The target is an Arc-like DNA binding domain-containing protein from Pseudomonas, possibly a single domain of the full protein.

Target sequence: MSKEELQVNFRMPASLKRDLEAAAKSNGRSLTSEVVMRLEVSVALDTPSPDRFLSADRALALAEYARKDVATNVQERVQRFILAAANAGVTETLVRLDDYNLAELPSEKLEFLKRLVKALEEQGYKVALDELSSIRIDFSNPPD

The starting binder was a helical miniprotein of 86 residues: SNEPATLEEALELQKVLFAQDKEIKTLARKAAEKKDPAKMALAQEIKTKLNQMNEHVAGARESADNKNQAIKLAEEVGQLLKELAQ

Computed backbone of the complex, before any changes:
């Protein structure tokens, strides 16, 4: 099978483009490559068919994604769970963090959690961080 | 069953998950305070299964497999929590 590429045209918010350009630069690849990799990861995670094997290229992209630091990994898990809840028609979600062993990190390495909670609250979520083991996130009554 | 969760089923699984998450925190702390190695190992097994259940509950509206795995894990975690509480 050929690796055919097709052109797609779409518009995006300027701030999103800037964020993707910064990420592409940090990852040492073009904006296009950064976007395509993120979309391939997203599609692989959304696959509803459990009998379809993930391609080796997608598995590698996921492995590289997972090697990000703990702050990035927690933020992305939280985002994934919020999206899954919203897609399910549910307005609250729990995100377990026990597998990160966050209590074993020095306190300066944990400041990202306070920033994450504040960032979520600034977007209108009601957030409860439970002893570094889980985060409860509620978006049933967002502010106007 | 071979159908994804309904909204009602997903909300029920979420209630169970929230309750079990709260319960393991209390019981794991007690096991650690008593320095009971068997109970500490059981608490870790429960946490691993709860992490798996968390993922399956999140996907239960999208696939019957996620719903069925979440139900199975909820039952397993429930039994292990009773054992840990003894």

The site spanned a target helix bearing R80, F81 and A88, a loop containing V90, and a strand running from E92 to R96, with D130 and E131 nearby. Binder helix 1 lay against the loop and strand and reached the acidic pair, while helix 2 met R96 and the target helix. All structures and effects on binding described here came from computation, with no experimental measurement behind them.

## Design 1: L11K

L11K, in binder helix 1, was predicted to be harmless. Leucine had rested against target V90, which lysine only grazed, but binder L7 gained contact with target G89 and binder Q14 with V90. These may have offset the loss. The starting design remained the current lead.

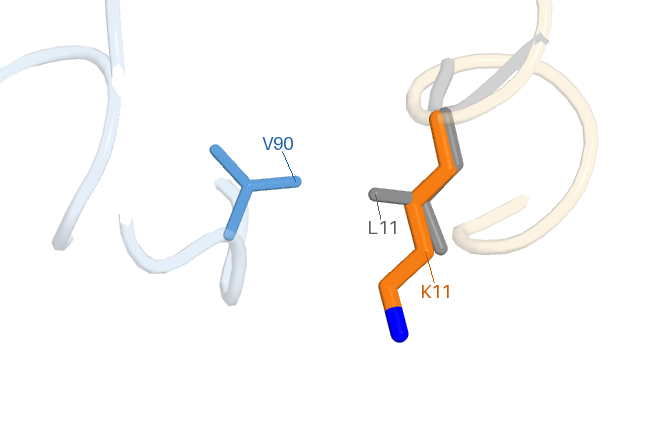
L11K near target V90, with the old side chain in gray, the new one in orange and target residues in blue. In every panel, a dashed line is a polar contact in that particular model; the text goes by what most predictions agree on, which may be fewer bonds.

## Design 2: A58V

In helix 2, A58V was predicted to be very harmful. Alanine had sat against target F81, and with valine the complex could not be modelled with confidence. The branched side chain may have been hard to accommodate in this sequence, but no reliable contacts were available to test that idea.

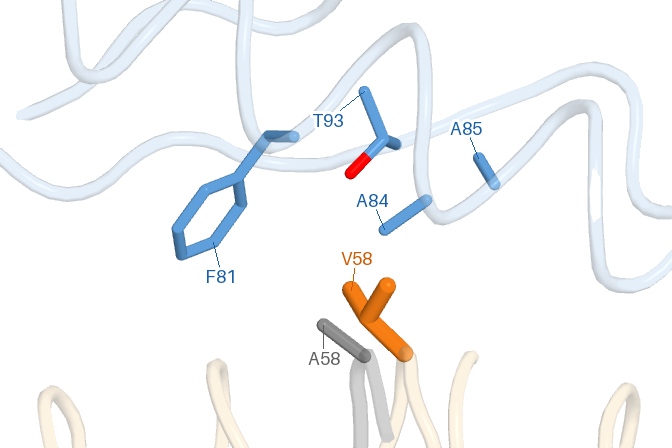
A58V with target F81, A84, A85 and T93.

## Design 3: G59Y/N68K

Together, G59Y in helix 2 and N68K in helix 3 were predicted to be helpful. Neither original residue had a steady target contact. Y59 lay against target R80 and A84 and hydrogen-bonded to R80, while K68 stayed out of the interface. Tyrosine, with its broad ring and polar tip, is the likelier contributor, although the substitutions were never separated. Both entered the current lead.

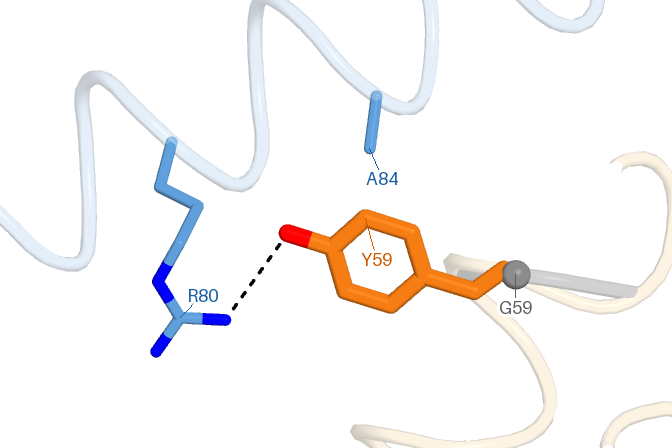
G59Y beside target R80 and A84.

## Design 4: L50E

L50E was predicted to be strongly harmful. The helix 2 leucine had leaned on target R96, and the variant gave no trustworthy binding arrangement. Glutamate can pair with arginine, but this position may need nonpolar contact with the arginine's hydrocarbon stem more than an opposite charge.

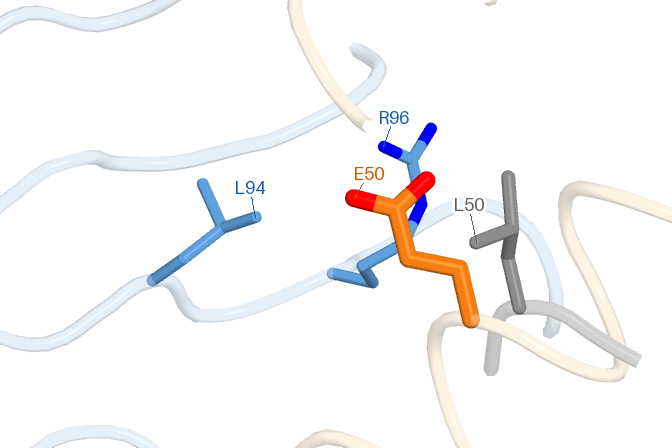
L50E with target L94 and R96.

## Design 5: K47P

The prediction for K47P was also very harmful. In the current lead, this lysine only brushed target R96 and D98, yet its replacement left the binder's placement uncertain. Proline lacks a backbone amide hydrogen and probably disturbed helix 2.

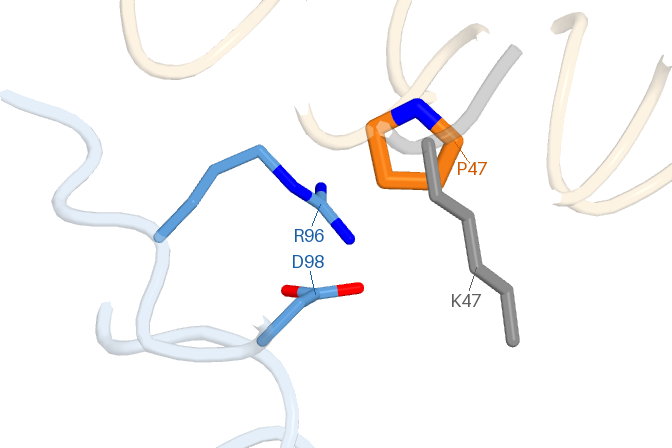
K47P near target R96 and D98.

## Design 6: A58V

Made again, now alongside Y59 and K68, A58V was predicted to be helpful. Valine kept alanine's contact with target F81 and also reached A84 and A85, filling out a nonpolar patch. The contrast with design 2 showed that its effect depended on the surrounding sequence; perhaps neighboring Y59 steadied the helix against the target. V58 joined the current lead.

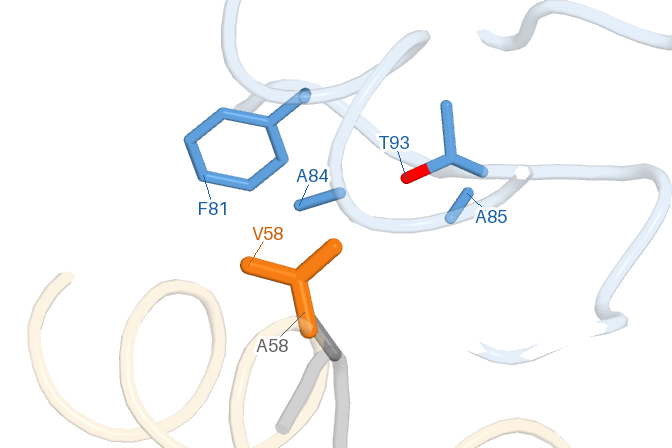
A58V with target F81, A84, A85 and T93.

## Design 7: L11F

L11F was predicted to be highly harmful. Phenylalanine touched target V90 as leucine had, and binder L7 gained contact with G89, but binder N54 lost its hydrogen bond to the backbone of target R96. The rigid ring may have shifted the binder enough to strain that distant contact.

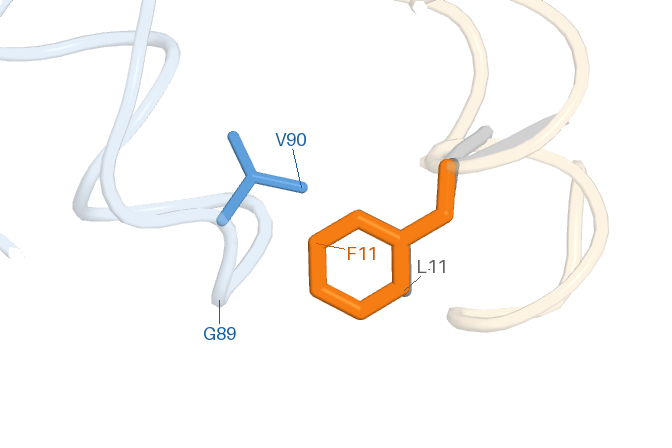
L11F beside target G89 and V90.

## Design 8: E55D

Shortening a helix 2 side chain with E55D was predicted to be harmful. Aspartate preserved the salt bridge to target R80 but gave up glutamate's contact with F81. Charge alone seemed insufficient, with the extra methylene providing useful contact against the aromatic ring.

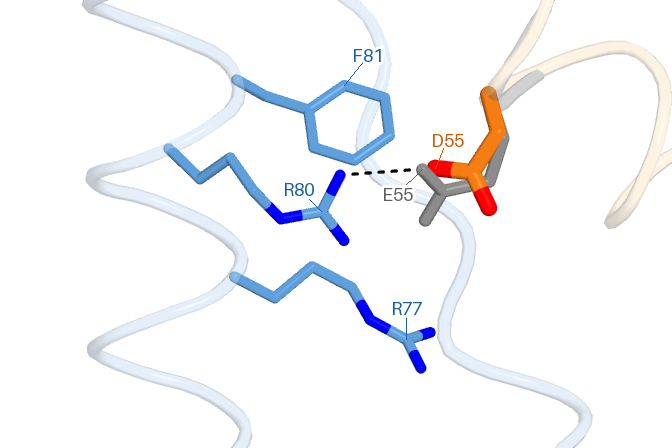
E55D with target R77, R80 and F81.

## Design 9: D21E

D21E, in helix 1, was predicted to be severely harmful. Aspartate had touched target L94 and formed a salt bridge with R96, despite lying close to the like-charged D130. No dependable complex emerged with glutamate. Since the charge was unchanged, the longer side chain probably fitted poorly between these neighbors.

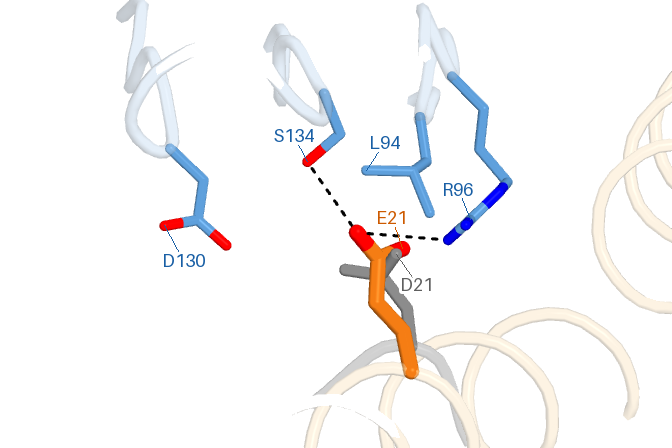
D21E among target L94, R96, D130 and S134.

## Design 10: I24H

I24H was predicted to be very harmful. Both side chains made only glancing contact with target R96 from helix 1. Binder K47 gained contact with D98, but binder N54 again lost its bond to the R96 backbone. A polar ring in place of isoleucine may have altered how the binder's helices sat together.

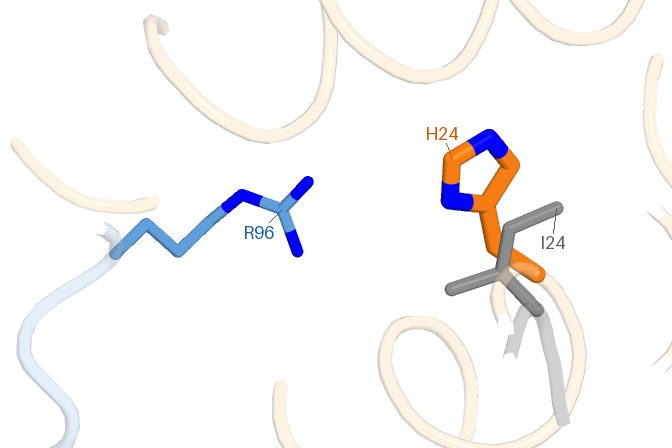
I24H near target R96.

## Design 11: R29H/E62P

The pair R29H/E62P was predicted to be strongly harmful. In helix 1, histidine lost the salt bridge that arginine had made with target E131. Position 62 had no steady target contact before or after, but proline could have distorted helix 2, where V58 lost contact with target A85. Either substitution, or both, might have been responsible.

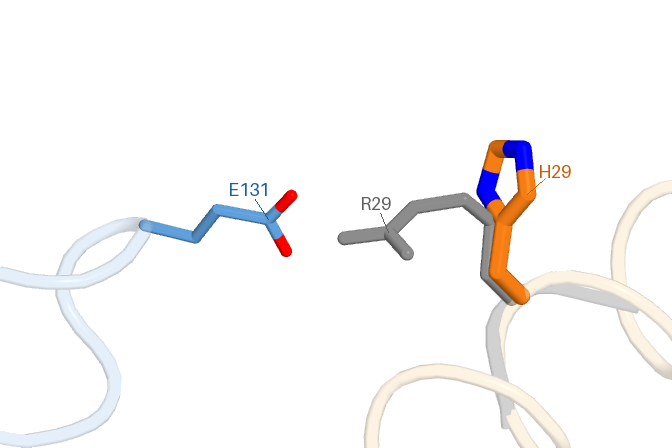
R29H near target E131.

## Design 12: K47L

K47L was predicted to be very harmful. Leucine, like lysine, only skimmed target R96 and D98. Binder N51 gained contact with R96, while V58 lost A85. These small shifts did not explain so large an effect. Both leucine and proline removed a positive charge near D98, which may have mattered.

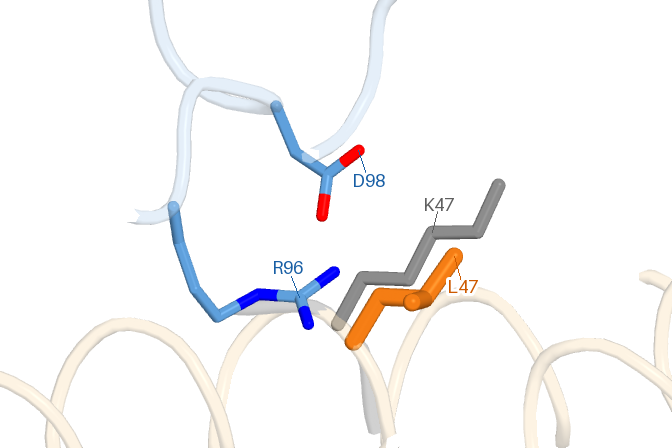
K47L near target R96 and D98.

## Design 13: R61M

In helix 2, R61M was predicted to be harmful. Methionine retained contact with target A88 but could not replace arginine's hydrogen bond to its backbone, and binder V58 lost contact with A85. A long hydrogen-bond donor appeared to suit this end of the target helix better than a nonpolar side chain.

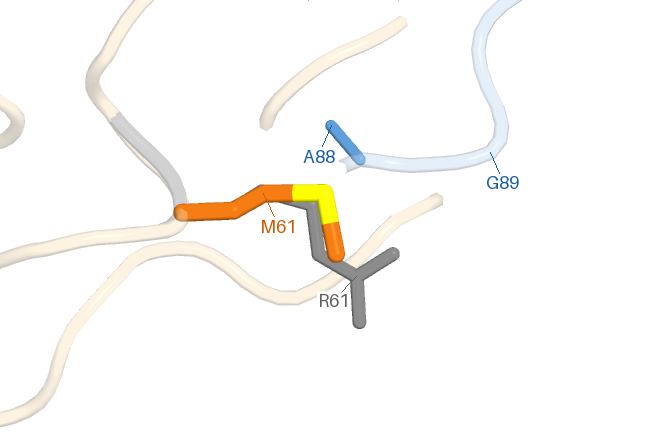
R61M beside target A88 and G89.

## Design 14: L7M/L50E

Combining L7M with L50E was predicted to be highly harmful. L7, in helix 1, had lightly touched target A88, G89 and V90, while L50 had rested on R96. The variant could not be placed reliably. L50E alone had done the same in design 4, so little could be learned about methionine at position 7.

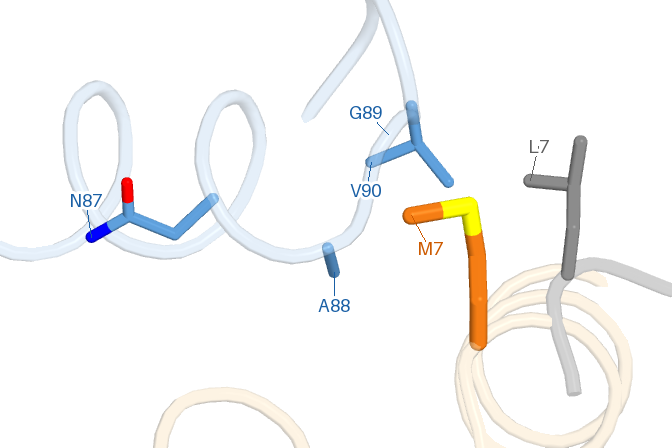
L7M with target N87, A88, G89 and V90.

## Design 15: L50Y/N51A

L50Y/N51A was predicted to be severely harmful, and the modelled complex was unreliable. Both helix 2 residues had engaged target R96, leucine through nonpolar contact and asparagine through a hydrogen bond. Tyrosine may have been too bulky, and alanine cannot make that bond, but their separate effects were unknown.

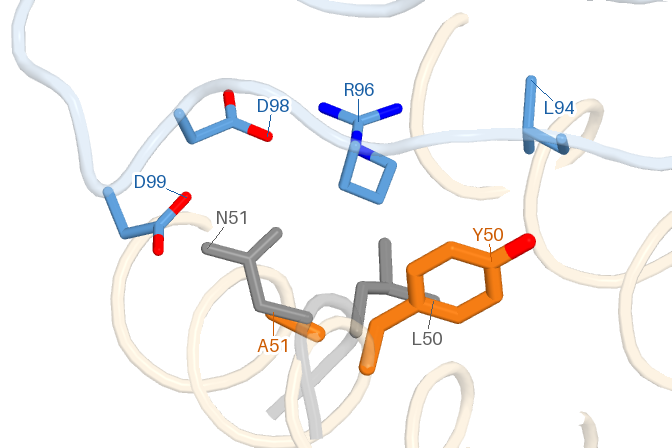
L50Y/N51A with target L94, R96, D98 and D99.

## Design 16: I24V/R29L

Two helix 1 substitutions, I24V/R29L, were together predicted to be very harmful. No convincing arrangement on the target remained. Valine shortened a side chain at the fringe of target R96, and leucine removed the charge that had paired with E131. This echoed design 11, although R29 was never changed alone.

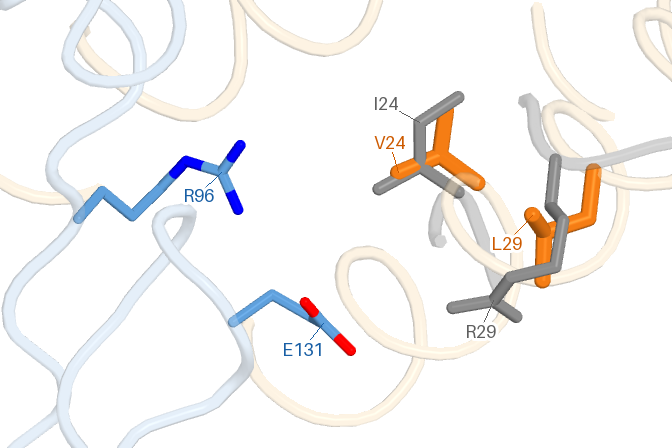
I24V/R29L with target R96 and E131.

## Design 17: E55Q

E55Q was predicted to be harmful. Glutamine kept the contact with target F81, but the salt bridge to R80 became a neutral hydrogen bond, and binder Y59 lost its own bond to R80. Taken with E55D, this suggested that the position needed both glutamate's length and its charge.

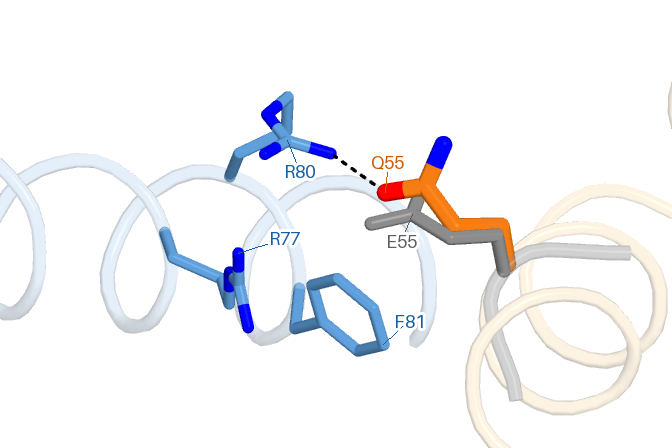
E55Q with target R77, R80 and F81.

## Design 18: K25Q/V58A

K25Q/V58A was predicted to be strongly harmful. In helix 1, glutamine still touched target D130 but traded lysine's salt bridge for a hydrogen bond and lost the bond to S134. A58 kept F81 while losing A84 and A85. Binder N51 switched from R96 to D99, K47 gained contact with D98, and Y59 lost its bond to R80. Reverting V58 undid the gain of design 6, and K25Q plausibly added to the damage.

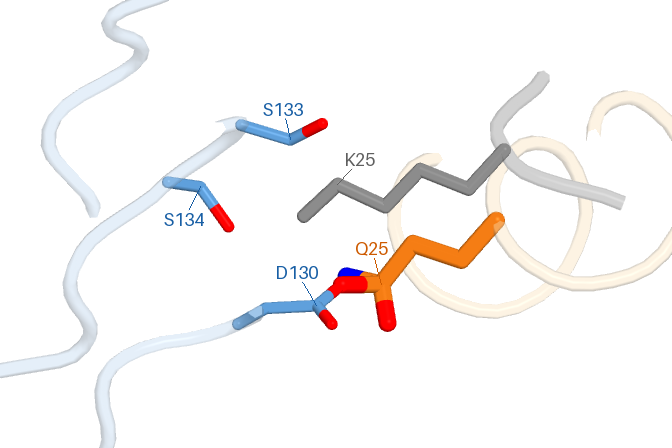
K25Q with target D130, S133 and S134.

## Design 19: A10M

A10M, in helix 1, was predicted to be helpful. Alanine had made no steady target contact, whereas methionine reached A88 and V90, and binder Q14 also settled against V90. The long, flexible side chain appeared to cover nonpolar surface where the target helix meets the loop. This design became the current lead.

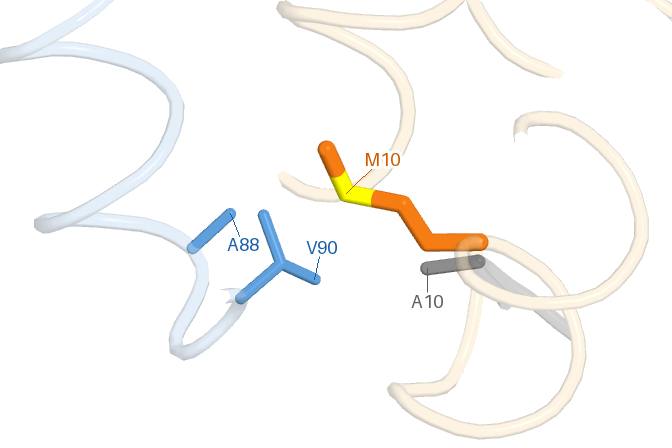
A10M beside target A88 and V90.

## The resulting binder

Design 19 was the best overall, carrying A10M/A58V/G59Y/N68K. Its interface was modelled with confidence, and it was predicted to bind far better than the starting design.

Final sequence: SNEPATLEEMLELQKVLFAQDKEIKTLARKAAEKKDPAKMALAQEIKTKLNQMNEHVVYARESADNKKQAIKLAEEVGQLLKELAQ

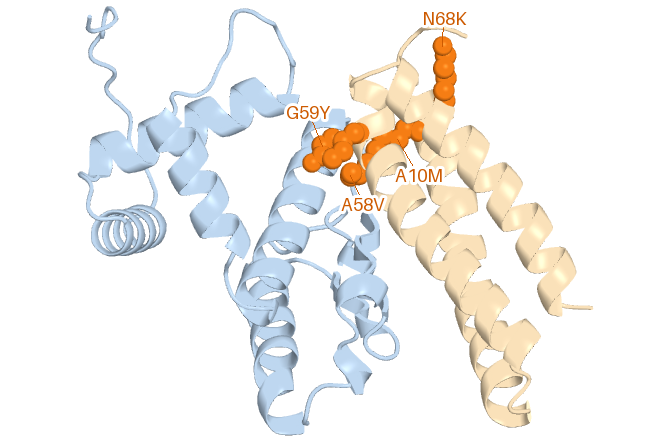
The whole final complex, with the target in pale blue, the binder in pale orange and side chains that differ from the start as orange spheres.

## What the target wants

The predictions favored a closely fitted set of binder residues around target R96: a short acid at position 21, leucine at 50, and hydrogen bonds from N51 and N54. N54, which bonded to the backbone of the target strand, was never substituted. Neither were Q14, L17 and F18, which lined that strand, so their importance rested on contacts alone.

Along the target helix, the models favored glutamate at binder position 55 for R80 and F81, and arginine at 61 for the A88 backbone. Basic residues at 25 and 29 complemented target D130 and E131, though the evidence came from paired substitutions.

The predicted gains came with added coverage of the target helix and loop: methionine at 10 against A88 and V90, tyrosine at 59 against R80 and A84 (introduced with K68), and valine at 58 against F81, A84 and A85. That valine was favored only with Y59 and K68 present.

The predictions argued against changing the length of D21 or E55, removing salt bridges, placing proline in helix 2, and putting an acid at position 50. Position 11 tolerated lysine in the starting design but not phenylalanine in a later one. They also favored keeping I24 and K47, whose light target contacts understated how sensitive these positions were.